# Nanobody recognition of a helix, loop and strand on an ABM domain

A surface that mixes charged and apolar groups poses a double problem for a binder. Hydrocarbon must be covered with a complementary shape, while polar groups that lose contact with water need new partners. The site considered here, on an ABM domain-containing protein from Streptomyces, was such a surface: a helical stretch bearing both acidic and basic side chains lay beside a proline-rich loop and a strand.

Target sequence: MPILAYHHSPDWTQELYQATIDQVIPDPDNLPSGMIAHYAAPLEGGGWQVVDVWESAEHHDRFLRERVIPAAQELNAPPFETEMTELYNSLIA

Starting nanobody (VHH): QLQLVESGGGLVQAGGSMRLSCAASRNIAGYEMGWHRQAPGKQRELVAKIIVEDADYADSVKGRFTISRDNTKNTVYLQMNSLKVEDTAVYYCAAVDLWDGEEYWGQGTQVTVSS

The two are predicted to dock like this:
């Protein structure tokens, strides 16, 4: 079941996001297994936000557990919040 | 602060089935989720735990209990089949934050199995 995941934190910066993404998705032409889409932007008023689309919650959770958390710990990053819902529709230009 | 609230407990006949639910106050993807139980006069014991889709069980419940989770609903379940009087206990939902190891506990729900 494809899912939409929304990650956000007032404590993440563009620099922290970029350092993390460089470690966990070093080749933007070779996305993690099950990742369909990844969008990232600053939050109004400070912080960072990410919208992901995944083939399943399992693909998302394995990537978080196996790649993102270890990289964030190495970078001494704070945790971020995640909201996850089943994907209803997707329209891509 | 992660908050956990159990539901679904009650009275059931031996040989019956019951499903417990644990609602989390936020997404559970970054947590090891589990169920523990404490019978009267006994120490609290692990019943089941799950990370992603990988589940582990206490020997006393293997084949009868199933832990599962739904991250889109922030909920963990314990399906209990073939219940025995010995399964009578307060059942607690627990979470361990994979980020820092911090533990969170629910208030518990009573399960009573009558013969």
């Amino acid at each position: 079941m494809p899912i939409l995941a929304y990650h956000h934190s007032p404590d993440w910066t563009q620099e922290l996001y970029q350092a993390t993404i460089d470690q966990v998705i070093p080749d933007p032409d070779n996305l993690p297994s099950g990742m369909i889409a990844h969008y990232a932007a600053p939050l109004e008023g400070g912080g960072w936000q990410v919208v992901d689309v995944w083939e399943s919650a399992e693909h998302h959770d394995r990537f978080l557990r196996e790649r993102v958390i270890p990289a964030a710990q190495e970078l001494n990053a704070p945790p971020f919040e995640t909201e996850m819902t089943e994907l209803y529709n997707s329209l891509i230009a | 602060q992660l908050q956990l609230v159990e539901s679904g407990g009650g009275l059931v006949q031996a040989g019956g089935s019951m499903r417990l639910s644990c609602a989390a106050s936020r997404n559970i993807a970054g947590y090891e989720m589990g169920w523990h139980r404490q019978a009267p006069g006994k120490q609290r014991e692990l019943v089941a735990k799950i990370i992603v889709e990988d589940a582990d069980y206490a020997d006393s419940v293997k084949g009868r209990f199933t832990i599962s989770r739904d991250n889109t609903k922030n909920t963990v379940y314990l399906q209990m089949n073939s219940l025995k009087v010995e399964d009578t206990a307060v059942y607690y939902c627990a979470a361990v934050d994979l980020w820092d190891g911090e533990e969170y506990w629910g208030q518990g729900t009573q399960v009573t199995v009558s013969s």

All structures and effects reported here were predicted by a structural model and, though plausible, have not been verified by experiment. Residues are numbered sequentially along each chain, without an antibody numbering scheme.

In the starting complex, R26 and N27 of the nanobody's CDR1 met target strand residues E81 and T82. CDR2 residues I51 to D54 lay against the target helix at E58, D61, R62 and R65. From the framework, R69 and N71 engaged target D61, and T72 rested on target M84 and T85. In CDR3, L98 touched target I69, and W99 lay where helix gave way to loop. Each mutant was made from, and compared with, the best design at that point, termed the reference.

## The charged helix and the adjoining loop

E53D, in CDR2, left computed binding essentially unchanged. The glutamate had lain against target E58, placing like charges close together, whereas the shorter aspartate formed a salt bridge with target R62. The contacts did not explain why this apparently better pairing brought no gain, and the starting design remained the reference.

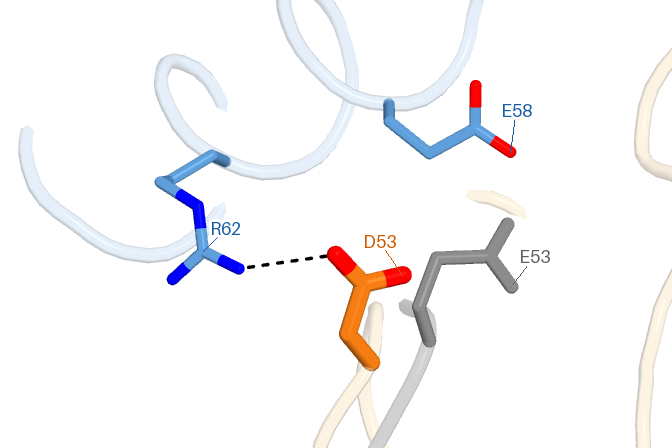
E53D beside target E58 and R62, with the old side chain in gray, the new one in orange and target residues in blue, as in all the close-ups. Only one of the repeated predictions is pictured each time, with dashes for its possible hydrogen bonds; the discussion ignores those that don't recur across predictions.

W99R, in CDR3, was strongly disfavored by the calculation. The tryptophan had spread across target I69, A72, P78, P79 and F80, with hydrogen bonds from its backbone to target Q73 and to the backbone of target A77. With arginine, the nanobody could not be placed reliably. A flexible, charged side chain was probably a poor substitute for a broad ring on this largely apolar patch.

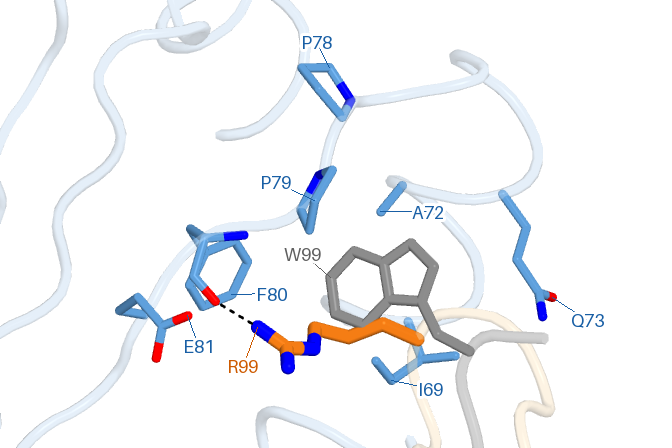
W99R with target I69, A72, Q73 and P78 to E81.

## CDR1 and CDR2 along the helix

A29S, in CDR1, raised computed binding greatly, and this mutant became the reference. Alanine had only grazed target H60, D61 and L64, but serine formed a hydrogen bond to D61. The hydroxyl appeared to give the carboxylate a partner at very little cost in volume.

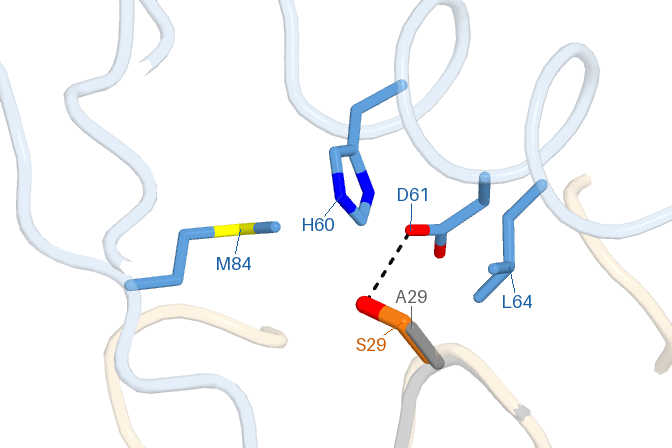
A29S among target H60, D61, L64 and M84.

S29L, at the same position, was far inferior by the score. Leucine could not reproduce the side-chain hydrogen bond to target D61, and the model found no dependable arrangement of the complex. Its branched side chain may also have been too large for the space beside the helix.

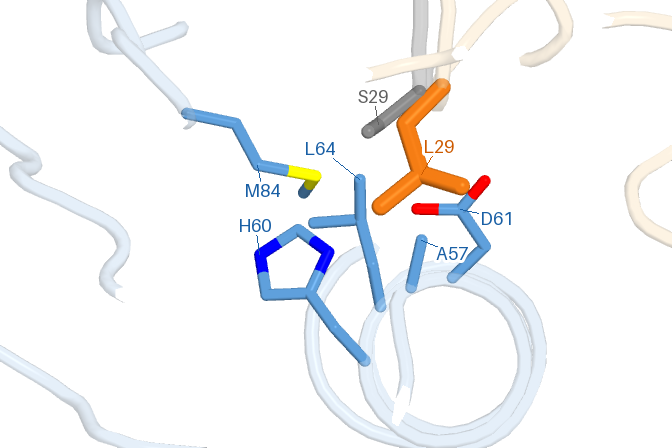
S29L, overlaid on the earlier design's pose, with target A57, H60, D61, L64 and M84.

The double mutant G30R/E53D was favored by the calculation, and both mutations joined S29 in the new reference. Glycine had scarcely reached target L64, whereas R30 lay against target P79 and hydrogen-bonded to the backbone of F80. At binder position 53, glutamate by now both touched target E58 and paired with R62, and aspartate did the same. The new contacts therefore belonged to the long arginine side chain, but G30R was never examined alone, so the gain could be assigned only to the pair.

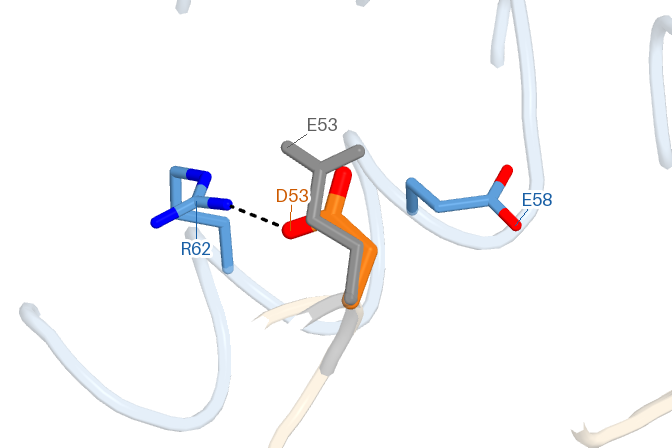
The E53D mutation of G30R/E53D, with target E58 and R62.

## Salt bridges and packing across the three CDRs

With R26Y/W99F, computed binding fell sharply. Tyrosine gave up the salt bridge to target E81 and found no lasting contact in its place. Phenylalanine kept much of the tryptophan's packing and the backbone hydrogen bond to target Q73, but lost target A77 and P78, including the hydrogen bond to A77. A new contact between binder L98 and target I69 did not compensate. Either mutation, or both, could have caused the decline.

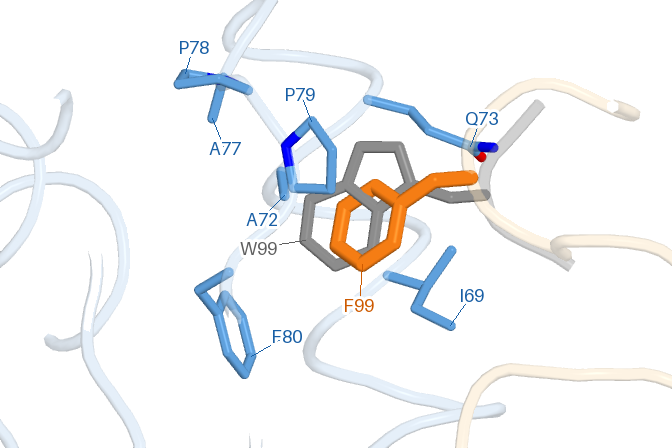
The W99F mutation of R26Y/W99F, with target I69, A72, Q73 and A77 to F80.

D54E, in CDR2, was neither favored nor disfavored, and was not retained. Aspartate had formed a salt bridge with target R62, while the longer glutamate made no persistent contact. That bridge seemed to be worth little, perhaps because binder D53 also paired with R62.

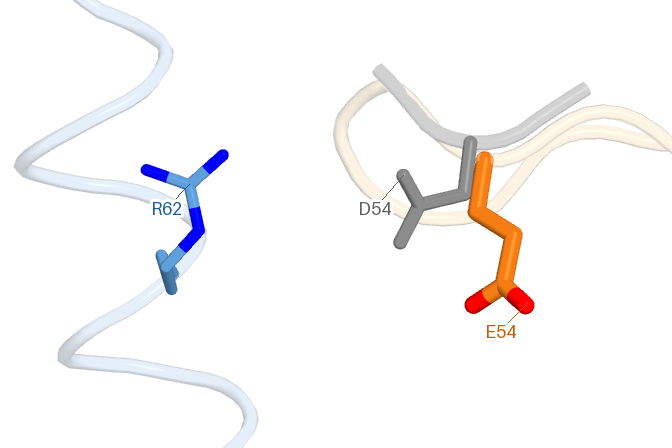
D54E near target R62.

S29L/D54Q proved far inferior to the reference by the score. The mutations removed the side chains that had bonded to target D61 and R62, respectively, and no trustworthy binding mode emerged. Since S29L alone had behaved this way in an earlier background, the leucine was probably sufficient to account for the result.

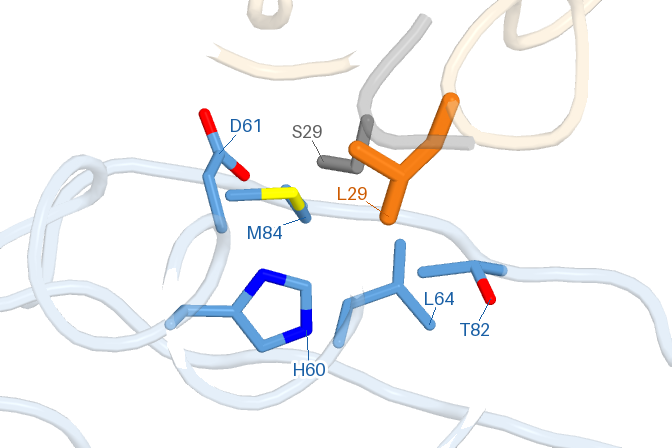
The S29L mutation of S29L/D54Q, with target H60, D61, L64, T82 and M84.

V96T, in CDR3, made no appreciable difference to computed binding, and valine was kept. Neither of these similarly shaped residues held a stable contact with the target. Binder L98 came to rest on target R65, without evident benefit.

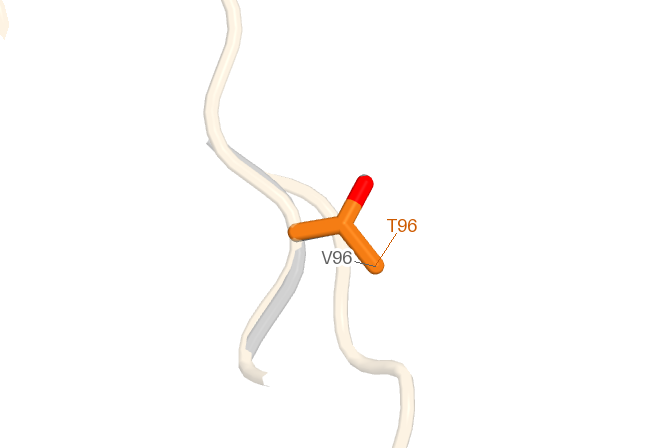
V96T, with no target residue near enough to be drawn.

The reversion S29A was disfavored by the calculation. The hydrogen bond to target D61 gave way to glancing contacts with H60, D61 and L64, and binder T72 lost its contact with target E86. The serine hydroxyl thus still appeared useful with R30 and D53 present, although the loss was less pronounced than the original gain.

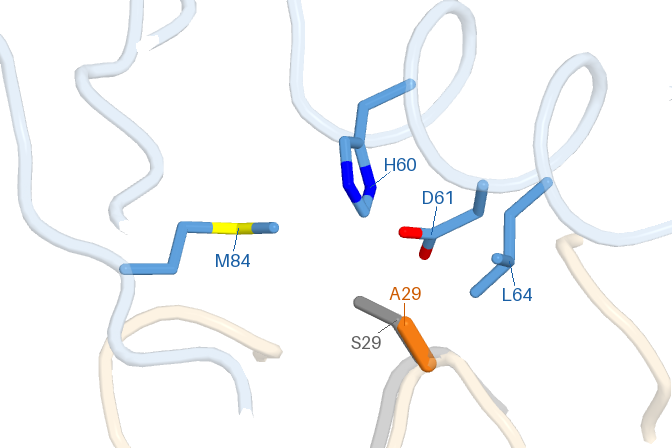
S29A among target H60, D61, L64 and M84.

When R26I was introduced into CDR1, computed binding went down. Isoleucine made no regular contact where arginine had paired with target E81, and binder R30 no longer rested on target P79. This single mutation suggested that the salt bridge to the strand mattered, in contrast to the one made by binder D54.

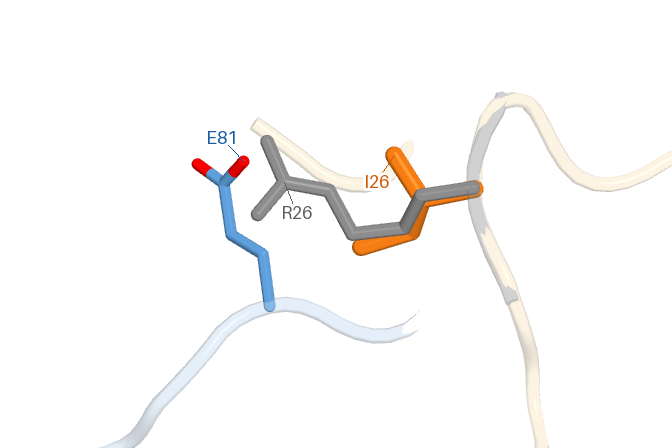
R26I opposite target E81.

I51V/V96T was level with the reference by the score, and neither mutation was carried forward. Valine at position 51 lay against target R65 as isoleucine had, so the extra carbon seemed unnecessary. Position 96 again stayed out of the interface.

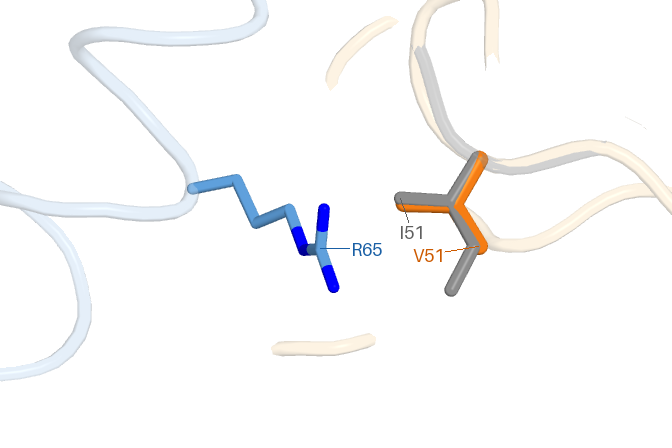
The I51V mutation of I51V/V96T, with target R65.

## The helical face around target D61

V52N, in CDR2, lowered computed binding. Valine had fitted against target E58, D61, R62 and R65, whereas asparagine retained only D61 and R62, although binder L98 picked up a contact with R65. Charged residues such as glutamate and arginine have hydrocarbon stems, and an apolar side chain probably covered these better than an amide could.

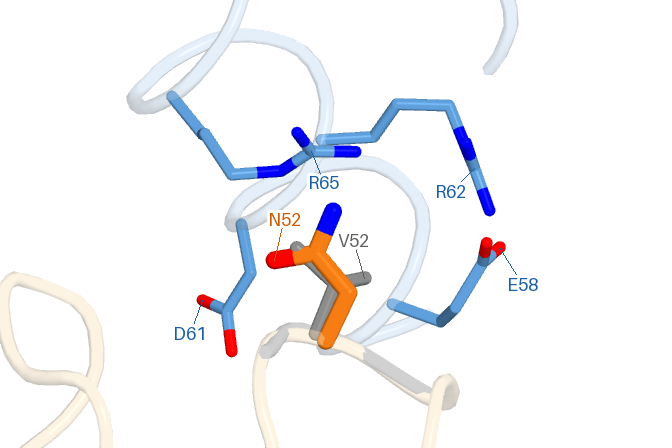
V52N against target E58, D61, R62 and R65.

S29H was heavily disfavored by the calculation. Histidine preserved a hydrogen bond to target D61 and added packing against D61, T82 and M84. Elsewhere, binder N27 gained a hydrogen bond to the backbone of target T82 and binder N71 reached target A57, while binder T72 lost target E86. The added contacts did not account for the outcome. One plausible reading was that the ring was too bulky and shifted the surrounding interface, so that a hydrogen bond helped here only when a small residue supplied it.

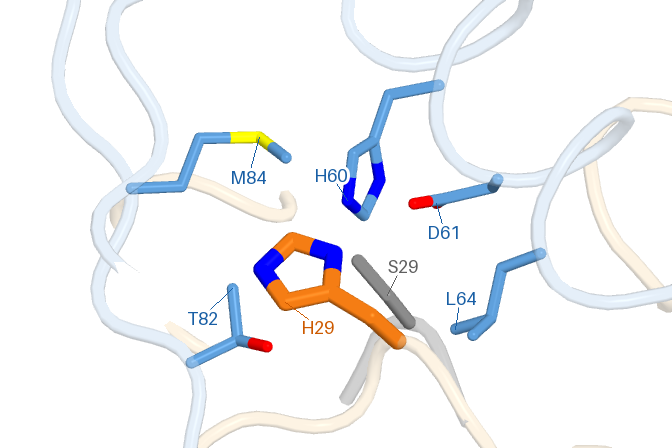
S29H with target H60, D61, L64, T82 and M84.

S29D sent computed binding steeply down. In place of the complex in which serine bonded to target D61, the model gave only an uncertain placement. Aspartate is fairly compact, but it would have set a negative charge beside the D61 carboxylate with no hydrogen to donate, making repulsion a likely cause.

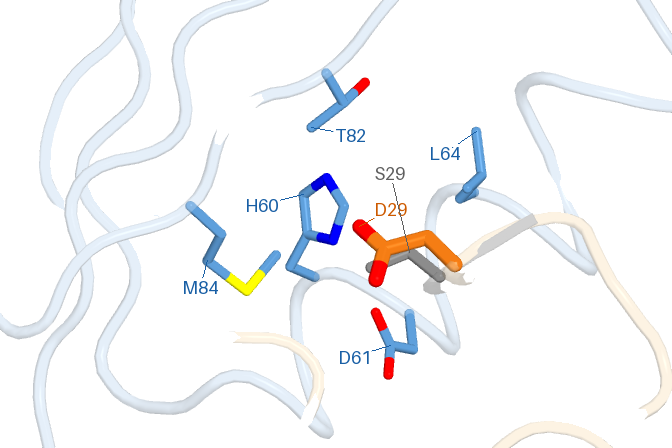
S29D with target H60, D61, L64, T82 and M84.

V52I/W99Y, spanning CDR2 and CDR3, was inferior by the score. Isoleucine touched the same helix residues as valine. Tyrosine kept the hydrogen bonds to target Q73 and A77 and lay against I69, A72 and Q73, but no longer covered the loop from A77 to F80. Binder R30 also lost target P79 and binder D53 lost target E58, while binder L98 gained target R65. Poorer coverage of the loop was a reasonable explanation, though a cost from the larger residue at position 52 could not be excluded.

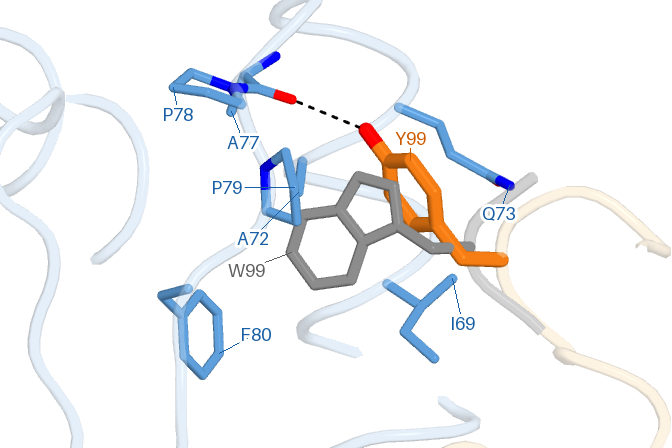
The W99Y mutation of V52I/W99Y, with target I69, A72, Q73 and A77 to F80.

## Polar side chains facing the strand, helix and loop

After N27G, in CDR1, computed binding stayed about where it was, and the reference was kept. Asparagine had rested on target T82, which glycine hardly reached. Meanwhile, binder R30 formed a salt bridge with target E81 and binder N71 met target M84. Either the original contact contributed little or these adjustments offset its loss.

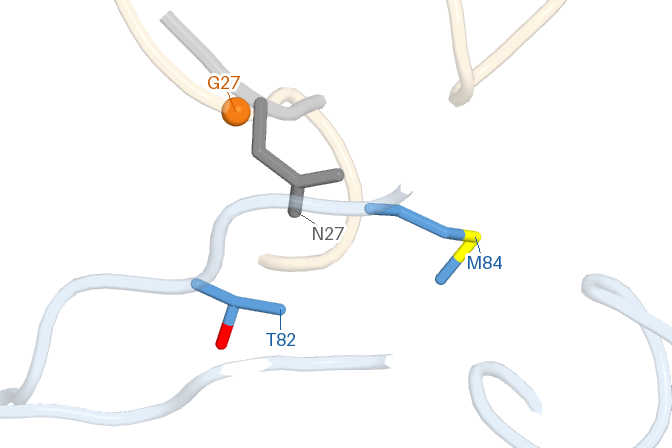
N27G near target T82 and M84.

D54Q, on its own, was about equal to the reference by the score and was not adopted. The neutral amide lost the salt bridge to target R62 and settled on no other partner. This agreed with D54E and supported the inference that leucine had been the damaging part of S29L/D54Q.

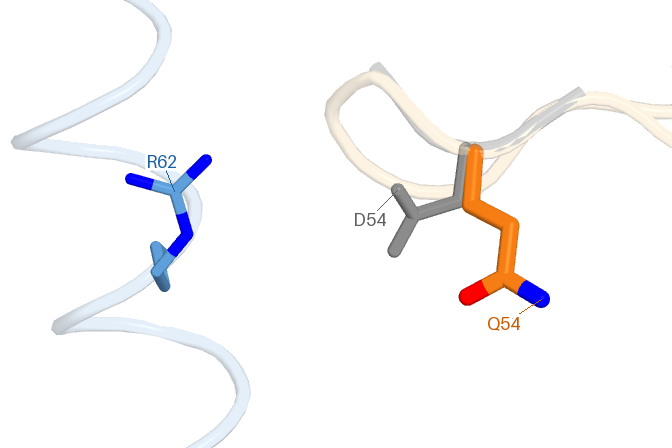
D54Q near target R62.

S29G/R30W was disfavored by a wide margin in the calculation. It removed both the hydroxyl that had bonded to target D61 and the arginine that had reached target P79 and F80, and the complex could no longer be modelled with confidence. Lost hydrogen bonds, greater flexibility at glycine and the bulk of tryptophan might each have contributed, but their effects could not be separated.

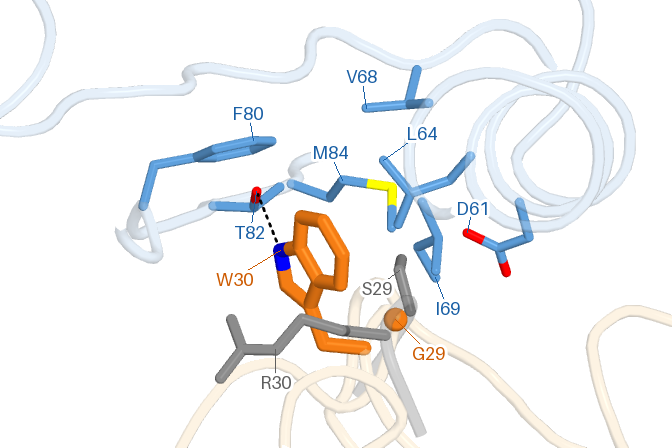
S29G/R30W with target D61, L64, V68, I69, F80, T82 and M84.

## The interface as a whole

The best design overall carried A29S/G30R/E53D. It was far superior to the starting nanobody by the score, and its interface was predicted with confidence.

Final sequence: QLQLVESGGGLVQAGGSMRLSCAASRNISRYEMGWHRQAPGKQRELVAKIIVDDADYADSVKGRFTISRDNTKNTVYLQMNSLKVEDTAVYYCAAVDLWDGEEYWGQGTQVTVSS

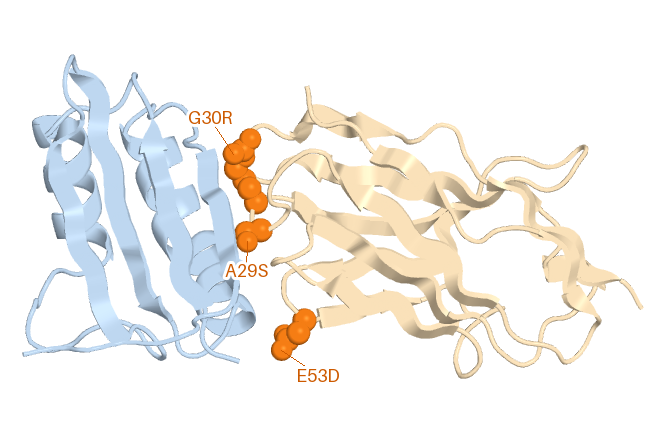
The whole final complex, with the target in pale blue, the nanobody in pale orange and the side chains that differ from the start as orange spheres.

The predictions favored, most clearly, a small, neutral hydrogen-bond donor at binder position 29, facing target D61. Serine was preferred to alanine, while leucine, histidine and aspartate were all strongly disfavored. At binder position 99 they favored tryptophan, which spanned target I69, A72 and the loop from A77 to F80. Arginine was very poor there, and the smaller aromatics, examined only in double mutants, covered less of the loop.

Around these positions, the calculation preferred arginine at binder position 26 to pair with target E81, and apolar valine over asparagine at position 52 against the helix. Binder R30, reaching the target loop, and D53, paired with target R62, were favored together. Binder positions 27, 51, 54 and 96 tolerated the mutations tried, while the framework contacts of R69, N71 and T72 were never probed by mutation. For strong predicted binding, the changes to avoid were bulk or negative charge at position 29, loss of the tryptophan beside the loop, loss of the arginine facing E81, and a polar amide at position 52.